# Designing an antibody Fv against an HTH cro/C1-type domain-containing protein from Xanthomonadaceae

Target sequence: MSDERQQFSQRLAEAMRTLGYEPRPAVLFRLFNAKYRGRSVSFQTTSRWLNGHSMPEQDKLQVLAALFGIEPQVLRFGKDSKHRVAETQAAWPSGTGARERQVIEAFLALPPKRRELVGELVKALSKT

Starting Fv, numbered sequentially along each chain: VH: QVQLVQSGAEVKKPGSSVKVSCKASGGSLSELIVSWVRQAPGQGLEWMGGIDLPSRFLNYAQKFQGRVTITADESSAYMELSSLRSEDTAVYYCATLDDKDESSGLHYWGQGTLVTVSS VL: DIQMTQSPSTLSASVGDRVTITCRASQNIYDNLAWYQQKPGKAPNLLIYKADLLETGVPSRFSGSGSGTEFTLTISSLQPDDLATYYCQQNTQSPTFGQGTKVEVK

This is the structural model for those sequences.
Amino acid sequence: MSDERQQFSQRLAEAMRTLGYEPRPAVLFRLFNAKYRGRSVSFQTTSRWLNGHSMPEQDKLQVLAALFGIEPQVLRFGKDSKHRVAETQAAWPSGTGARERQVIEAFLALPPKRRELVGELVKALSKT
Amino acid sequence: QVQLVQSGAEVKKPGSSVKVSCKASGGSLSELIVSWVRQAPGQGLEWMGGIDLPSRFLNYAQKFQGRVTITADESSAYMELSSLRSEDTAVYYCATLDDKDESSGLHYWGQGTLVTVSS
Amino acid sequence: DIQMTQSPSTLSASVGDRVTITCRASQNIYDNLAWYQQKPGKAPNLLIYKADLLETGVPSRFSGSGSGTEFTLTISSLQPDDLATYYCQQNTQSPTFGQGTKVEVK
């Protein structure tokens, strides 16, 4: 049960250190809430993420992944994510077809620089 | 709903220590954050410190660092304040915070424990 | 530490009046602000958390607003039961309380 939470906390701390941040709740609190557009997380929430006592919801996971330049699936499940296909499908919005899922999975597999390029293209196509 | 019951009033001499207990009734502390807040007579509220029980993370107000110790067991949280002075005369409250990531308020409060430090 | 400054310190108003209490944080606390009501001889009661979320059982005449450094507690129609001292609290790494606002009913 807590093994998954502990592994997540270790990956989160490592991702923070890789970008030169101390993996402390106060640091994560400021970084996360500066970027997250929803209601802020509490200091206690960031403490529990870093100490392996809770898991973030999907929208918060994506913010963490973006903050530290790591794929959400890698942050959530680790590098070996082959067995995550079923859980990925469970997280898909209702009505998402197989073709759309393949495109999204291919996007998430791109290096960060290429993901930024695709993101800019989507923005351009979405504007009137 | 969680009810918090604190230990009774205490009269202490300067230089001694006091340990106030806070017990959950009708629920458990195990998923909660327990904070300690005091209020001197005629004064406002002052946060002293807290413990996040799932993670055991402790956080102390700078003013009390070195004098306050917060502990917990399965059913109760405790706050010990050492090297008491007359200025420590106050009502001491325990209060709990839900561990949901959108919560930021102390939802349940104990009845308070009056600690009188007389010289 | 983040300082919380309430205004006014004391407020006197008539039953039915709209009452506003403000709270300023010395730093950005986002929406991590709570409001408490304390009656004499009693423990505080939570009114508002996350700046604008009403705690269960609190009358709808209470509301909160604000984000960042400026926050407001509003009582839309003051009742005699609202005679109390009100505190704001930021809940970040080291929570701190405002100094309190005593509300008196004329």

All structures and outcomes here are a model's predictions, plausible but untested by experiment.

## VH S103L

Problem: VH S103, in CDR-H3, only grazes target S42. What does leucine do here?

Solution: The variant ranks about level with the starting design, which remains the running best. L103 finds no lasting contact, so its hydrophobic bulk probably goes unused.

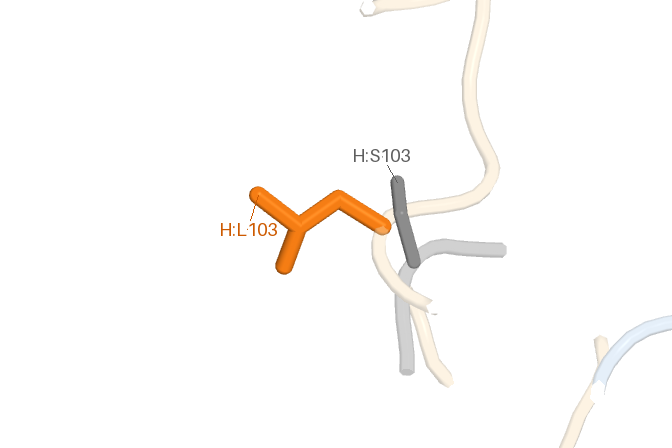
VH S103L, with no target residue near enough to draw; close-ups show old side chains in gray, new ones in orange and target residues in blue. Each close-up shows one of several predicted models, with close polar atoms joined by dashes; the text follows the consensus of the predictions, so the two can differ.

## VL D52P

Problem: VL D52, in CDR-L2, forms a salt bridge with target R39. How does proline compare?

Solution: It ranks lower, and D52 stays. The model cannot place this variant reliably. Proline removes the charge and constrains the backbone, and either could be responsible.

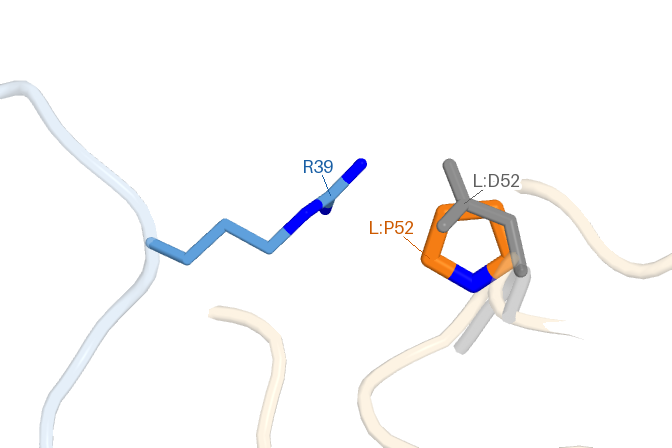
VL D52P beside target R39.

## VL Q93E

Problem: VL Q93, in CDR-L3, rests against target F43. What follows from giving it a negative charge?

Solution: A predicted gain makes this variant the running best. E93 touches target A26 as well as F43, although VH D101 loses its salt bridge to target K60. Nearby target R30 may favor an acid, but no salt bridge appears to support that idea.

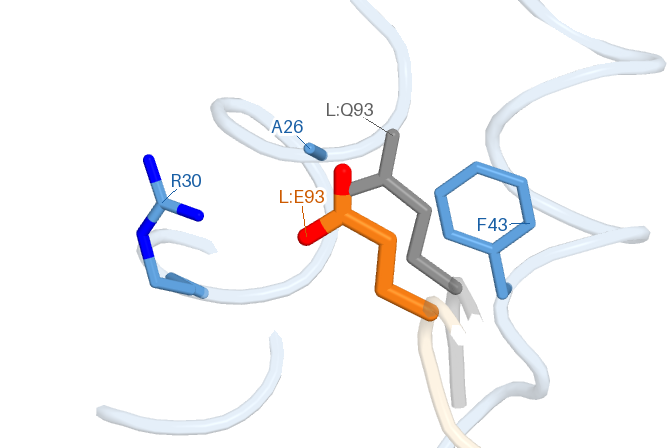
VL Q93E with target A26, R30 and F43.

## VL E93F

Problem: VL E93 lies against target A26 and F43. How does an aromatic ring fare next to them?

Solution: The variant ranks far lower, so E93 is kept. No dependable binding arrangement emerges. Despite its nonpolar neighbors, this position may need a polar side chain.

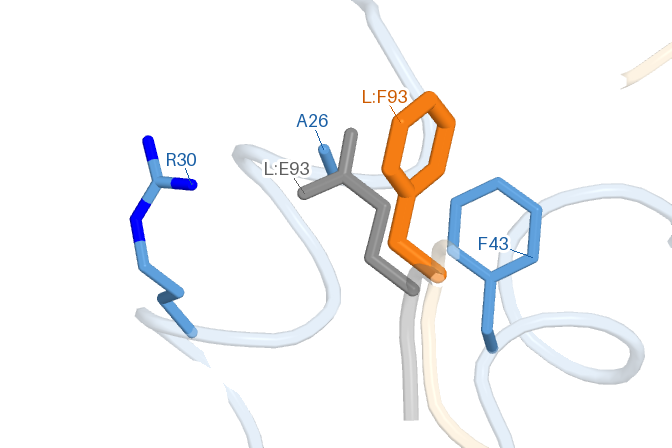
VL E93F with target A26, R30 and F43.

## VL K50S

Problem: VL K50, in CDR-L2, hydrogen-bonds to target S40 and, through its own backbone, to target R39. What happens with serine?

Solution: The result is a predicted loss, and K50 remains. S50 preserves the backbone bond to R39 but none to S40, probably because it is too short to reach.

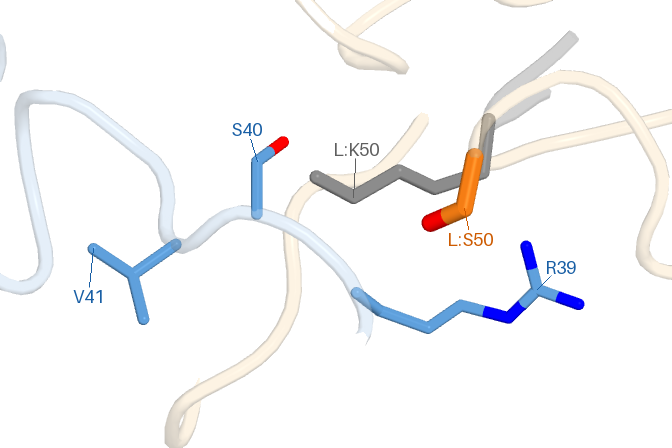
VL K50S with target R39, S40 and V41.

## VL E93L

Problem: Leucine is nonpolar but smaller than phenylalanine. How does it serve in place of VL E93, against target A26 and F43?

Solution: A large predicted loss leaves the running best unchanged. Again the model is unsure how the Fv sits, which suggests that the trouble goes beyond the size of a ring.

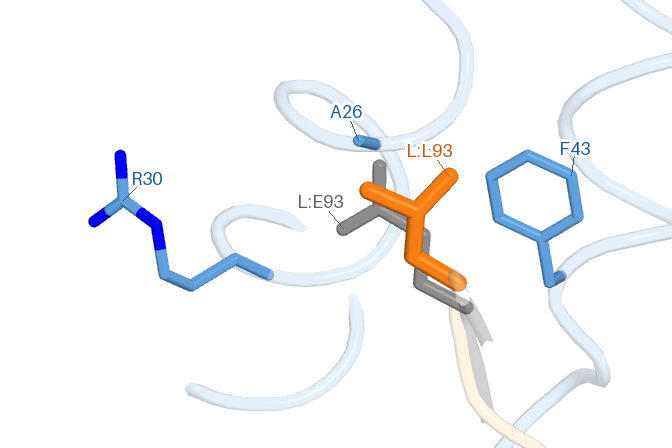
VL E93L with target A26, R30 and F43.

## VH F57L

Problem: VH F57, in CDR-H2, leans on target F43. What is the effect of trading its ring for leucine?

Solution: The ranking hardly moves, and the substitution is not carried forward. L57 leaves F43 and only brushes target S47 and N51, so that aromatic contact appears dispensable.

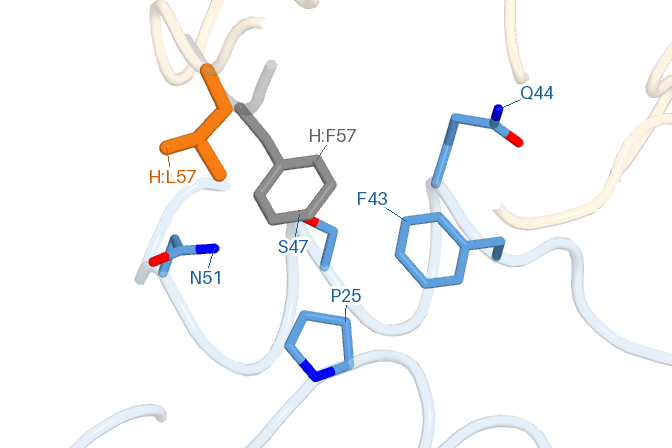
VH F57L with target F43, Q44, S47 and N51 among its neighbors.

## VH P54L/F57Y

Problem: In CDR-H2, VH P54 touches target R48 and makes a backbone hydrogen bond to target H53, while VH F57 meets target F43. How do leucine and tyrosine do together?

Solution: The pair ranks higher and becomes the running best. L54 retains proline's contacts and also lies against H53. Y57 stays on F43, while VL E93 slips off target A26. Fuller packing around H53 may help, but neither substitution is tested alone, so neither can take the credit.

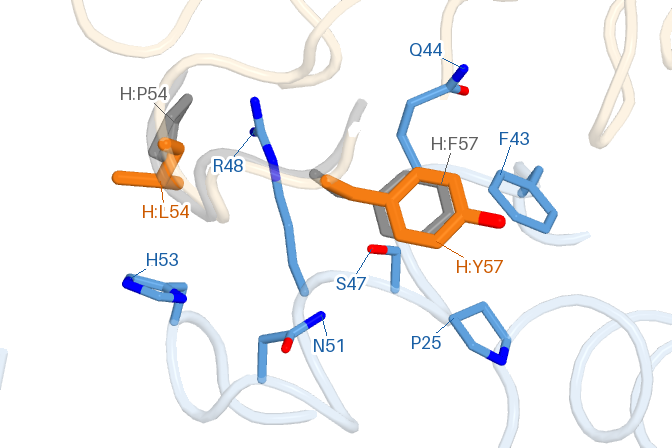
VH P54L/F57Y with target residues including F43, R48 and H53.

## VH D52Q

Problem: VH D52, in CDR-H2, is salt-bridged to target R48. What comes of a longer, neutral glutamine?

Solution: It ranks far lower, and D52 is retained. The model gives no trustworthy placement. Both the lost charge and the added length could contribute.

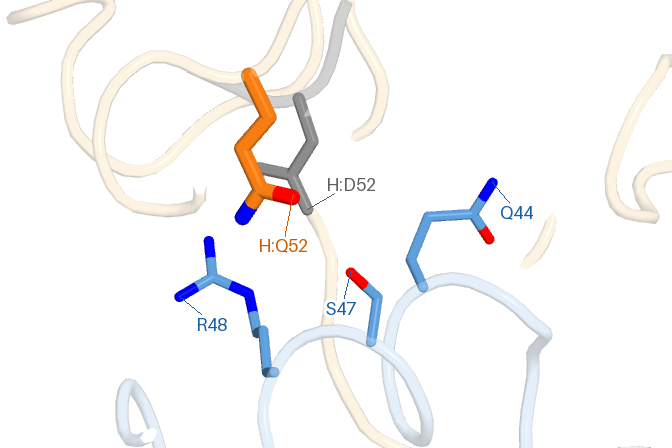
VH D52Q with target Q44, S47 and R48.

## VL K50L

Problem: VL K50 hydrogen-bonds to target R39 and S40. How does leucine, larger than the serine tried earlier, compare?

Solution: This too is a predicted loss, so lysine stays. L50 keeps the backbone bond to R39 and nestles against that residue, but cannot hydrogen-bond to S40 through its side chain. Both replacements point to lysine's long reach and polar tip as the useful features.

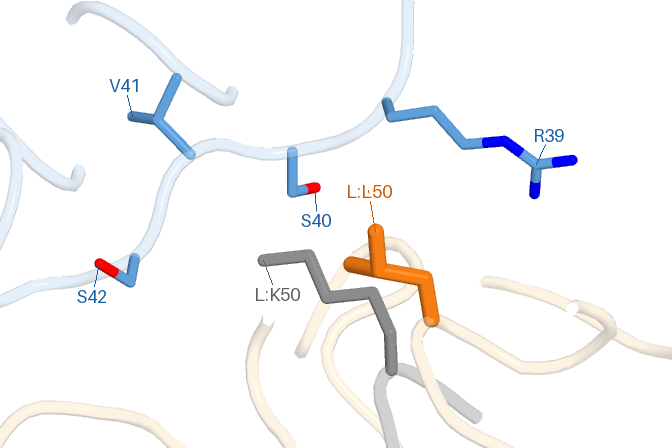
VL K50L with target R39, S40, V41 and S42.

## VL E93L alongside VH L54 and Y57

Problem: In the running best, VL E93 now touches only target F43. What does leucine do in this setting?

Solution: The variant ranks far lower, and E93 is kept. L93 contacts target A26 and F43, and VH E102 gains a salt bridge to target K60. These contacts do not explain the loss, though it fits a preference for a polar residue at VL 93.

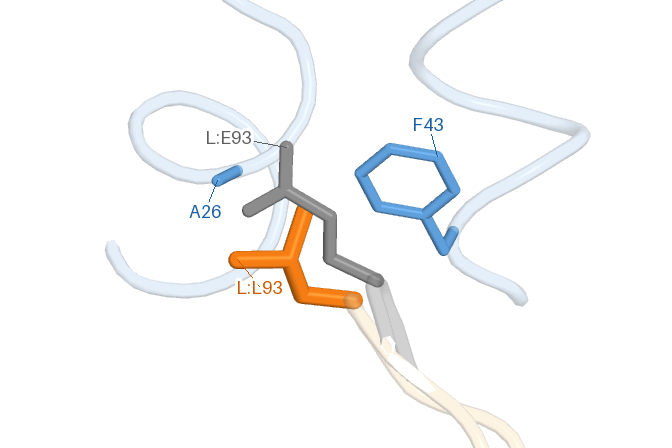
VL E93L with target A26 and F43.

## VL Y30F

Problem: VL Y30, in CDR-L1, sits against target F29, N33 and S40. What does removing its hydroxyl change?

Solution: The variant ranks higher and takes over as the running best. F30 leaves S40 and lies along the target helix at F29, R30, N33 and A34. VL N28 gains a backbone hydrogen bond to target R30, while VL D31 loses its salt bridge to target R39. The less polar ring probably settles more easily onto this helix.

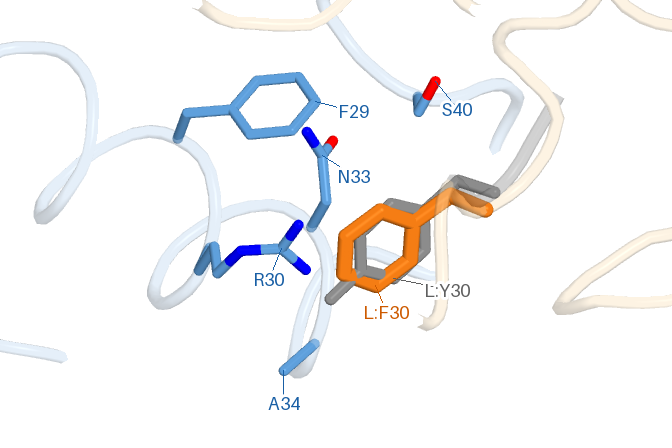
VL Y30F with target F29, R30, N33, A34 and S40.

## VH K100E

Problem: VH K100, in CDR-H3, has no persistent contact with the target. Does reversing its charge matter?

Solution: The ranking is essentially unchanged, and K100 remains. E100 finds no partner either, which likely explains why the charge counts for little.

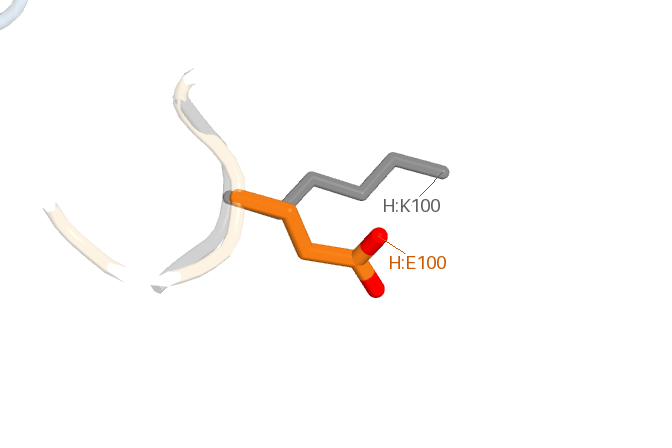
VH K100E, with no target residue near enough to draw.

## VH D52E

Problem: VH D52 pairs with target R48. How does a longer acid perform?

Solution: Glutamate ranks lower, so aspartate stays. E52 still forms the salt bridge, but VH E31 and L54 lose their contacts with R48, and a restored bridge from VL D31 to target R39 does not compensate. The extra length may shift R48 away from its other partners.

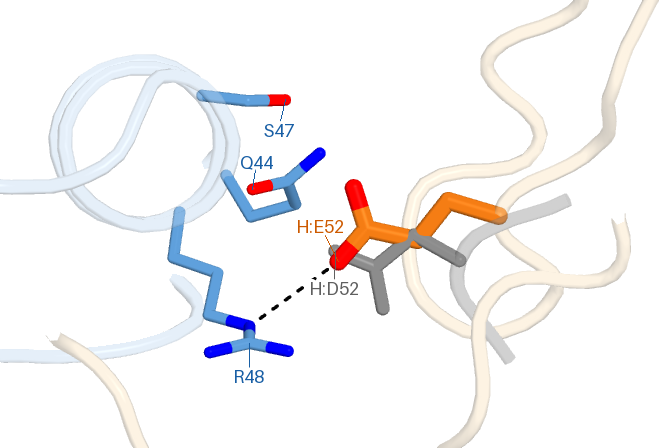
VH D52E with target Q44, S47 and R48.

## VH L54W/VL Q27L

Problem: VH L54 rests on target R48 and H53, and VL Q27, in CDR-L1, skims target R30. What do tryptophan and leucine bring?

Solution: There is no clear predicted gain or loss, and neither is adopted. W54 touches R48 and hydrogen-bonds to the backbone of H53, while L27 lies against R30. Elsewhere, VH D99 gains a salt bridge to R48 as VH E31 loses its bond there. The changes may simply offset one another.

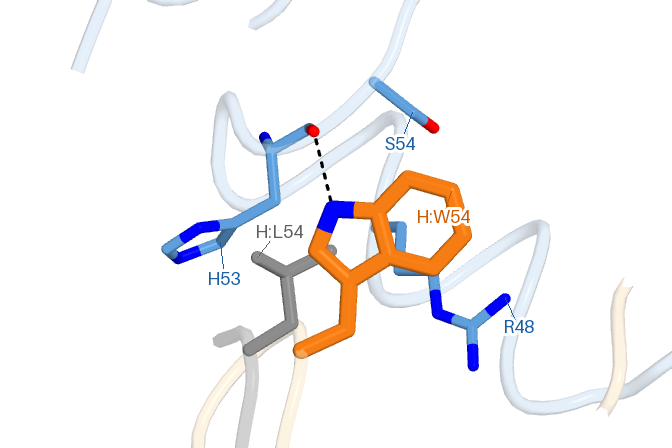
VH L54W with target R48, H53 and S54.

## VH D52N

Problem: Asparagine is close to aspartate in size but uncharged. How does it do at VH D52, the partner of target R48?

Solution: A predicted loss keeps D52 in place. N52 has no stable target contact, and VH E31 and L54 also let go of R48, although VH D99 now bridges to it. With glutamine and glutamate, this suggests that both charge and short length matter.

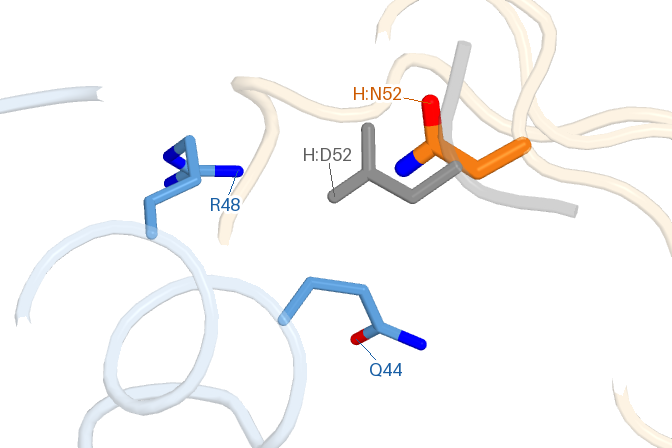
VH D52N with target Q44 and R48.

## VH S55T/D99E

Problem: VH S55, in CDR-H2, touches target H53. VH D99, in CDR-H3, hydrogen-bonds to target S42 and T45 and contacts Q44. What happens when each grows by a carbon?

Solution: The variant ranks about the same, and the running best stands. T55 now also reaches target R48 and N51. E99 keeps Q44 and T45 and trades S42 for a salt bridge to R48. With VH D52 already pairing with that arginine, further contacts may add little.

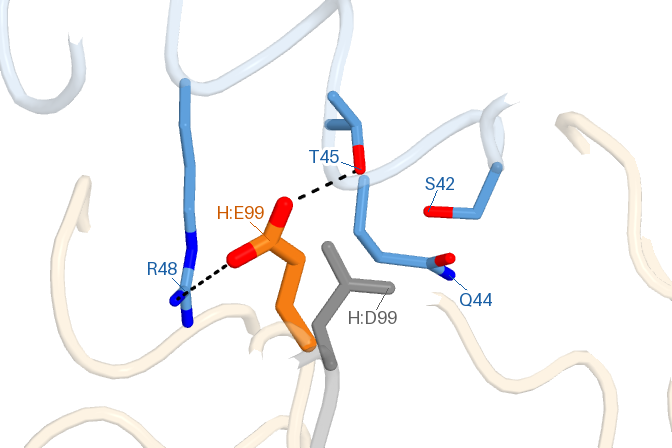
VH D99E with target S42, Q44, T45 and R48.

## What this target wants from a binder

The best design overall carries VH P54L/F57Y and VL Y30F/Q93E. It ranks far higher than the start, and its predicted interface is confident.

Final Fv: VH: QVQLVQSGAEVKKPGSSVKVSCKASGGSLSELIVSWVRQAPGQGLEWMGGIDLLSRYLNYAQKFQGRVTITADESSAYMELSSLRSEDTAVYYCATLDDKDESSGLHYWGQGTLVTVSS VL: DIQMTQSPSTLSASVGDRVTITCRASQNIFDNLAWYQQKPGKAPNLLIYKADLLETGVPSRFSGSGSGTEFTLTISSLQPDDLATYYCQQNTESPTFGQGTKVEVK

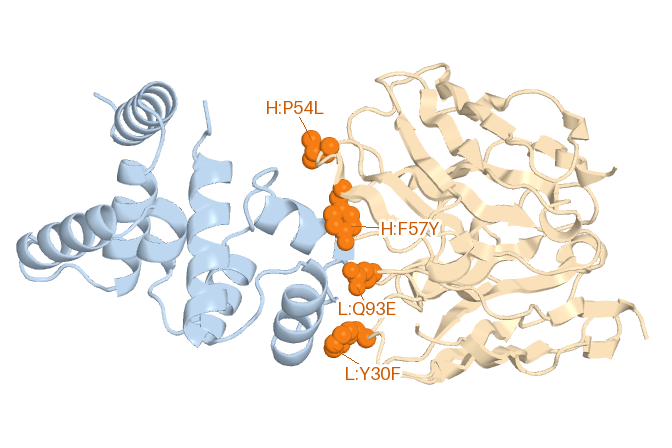
The final complex, with the target in pale blue, the Fv in pale orange and the side chains that differ from the start as orange spheres.

Around target R48 and H53, the predictions favor a short acid at VH 52, with VH L54 close by and Y57 on target F43, the latter two supported only as a pair. VH D99 and E102 supply hydrogen bonds to target S42 and T45.

At the target's R39–S40 loop, they favor lysine at VL 50 and aspartate over proline at VL 52. The helix surface from target F29 to A34 suits phenylalanine at VL 30. Beside target A26 and F43, VL 93 does best with glutamate.

The predictions argue against hydrophobic side chains at VL 93, neutralizing or lengthening VH D52, and giving up the bonds from VL K50 to target S40. The substitutions tried at VH 100 and 103 make little difference, and extra contacts alone do not assure a predicted gain.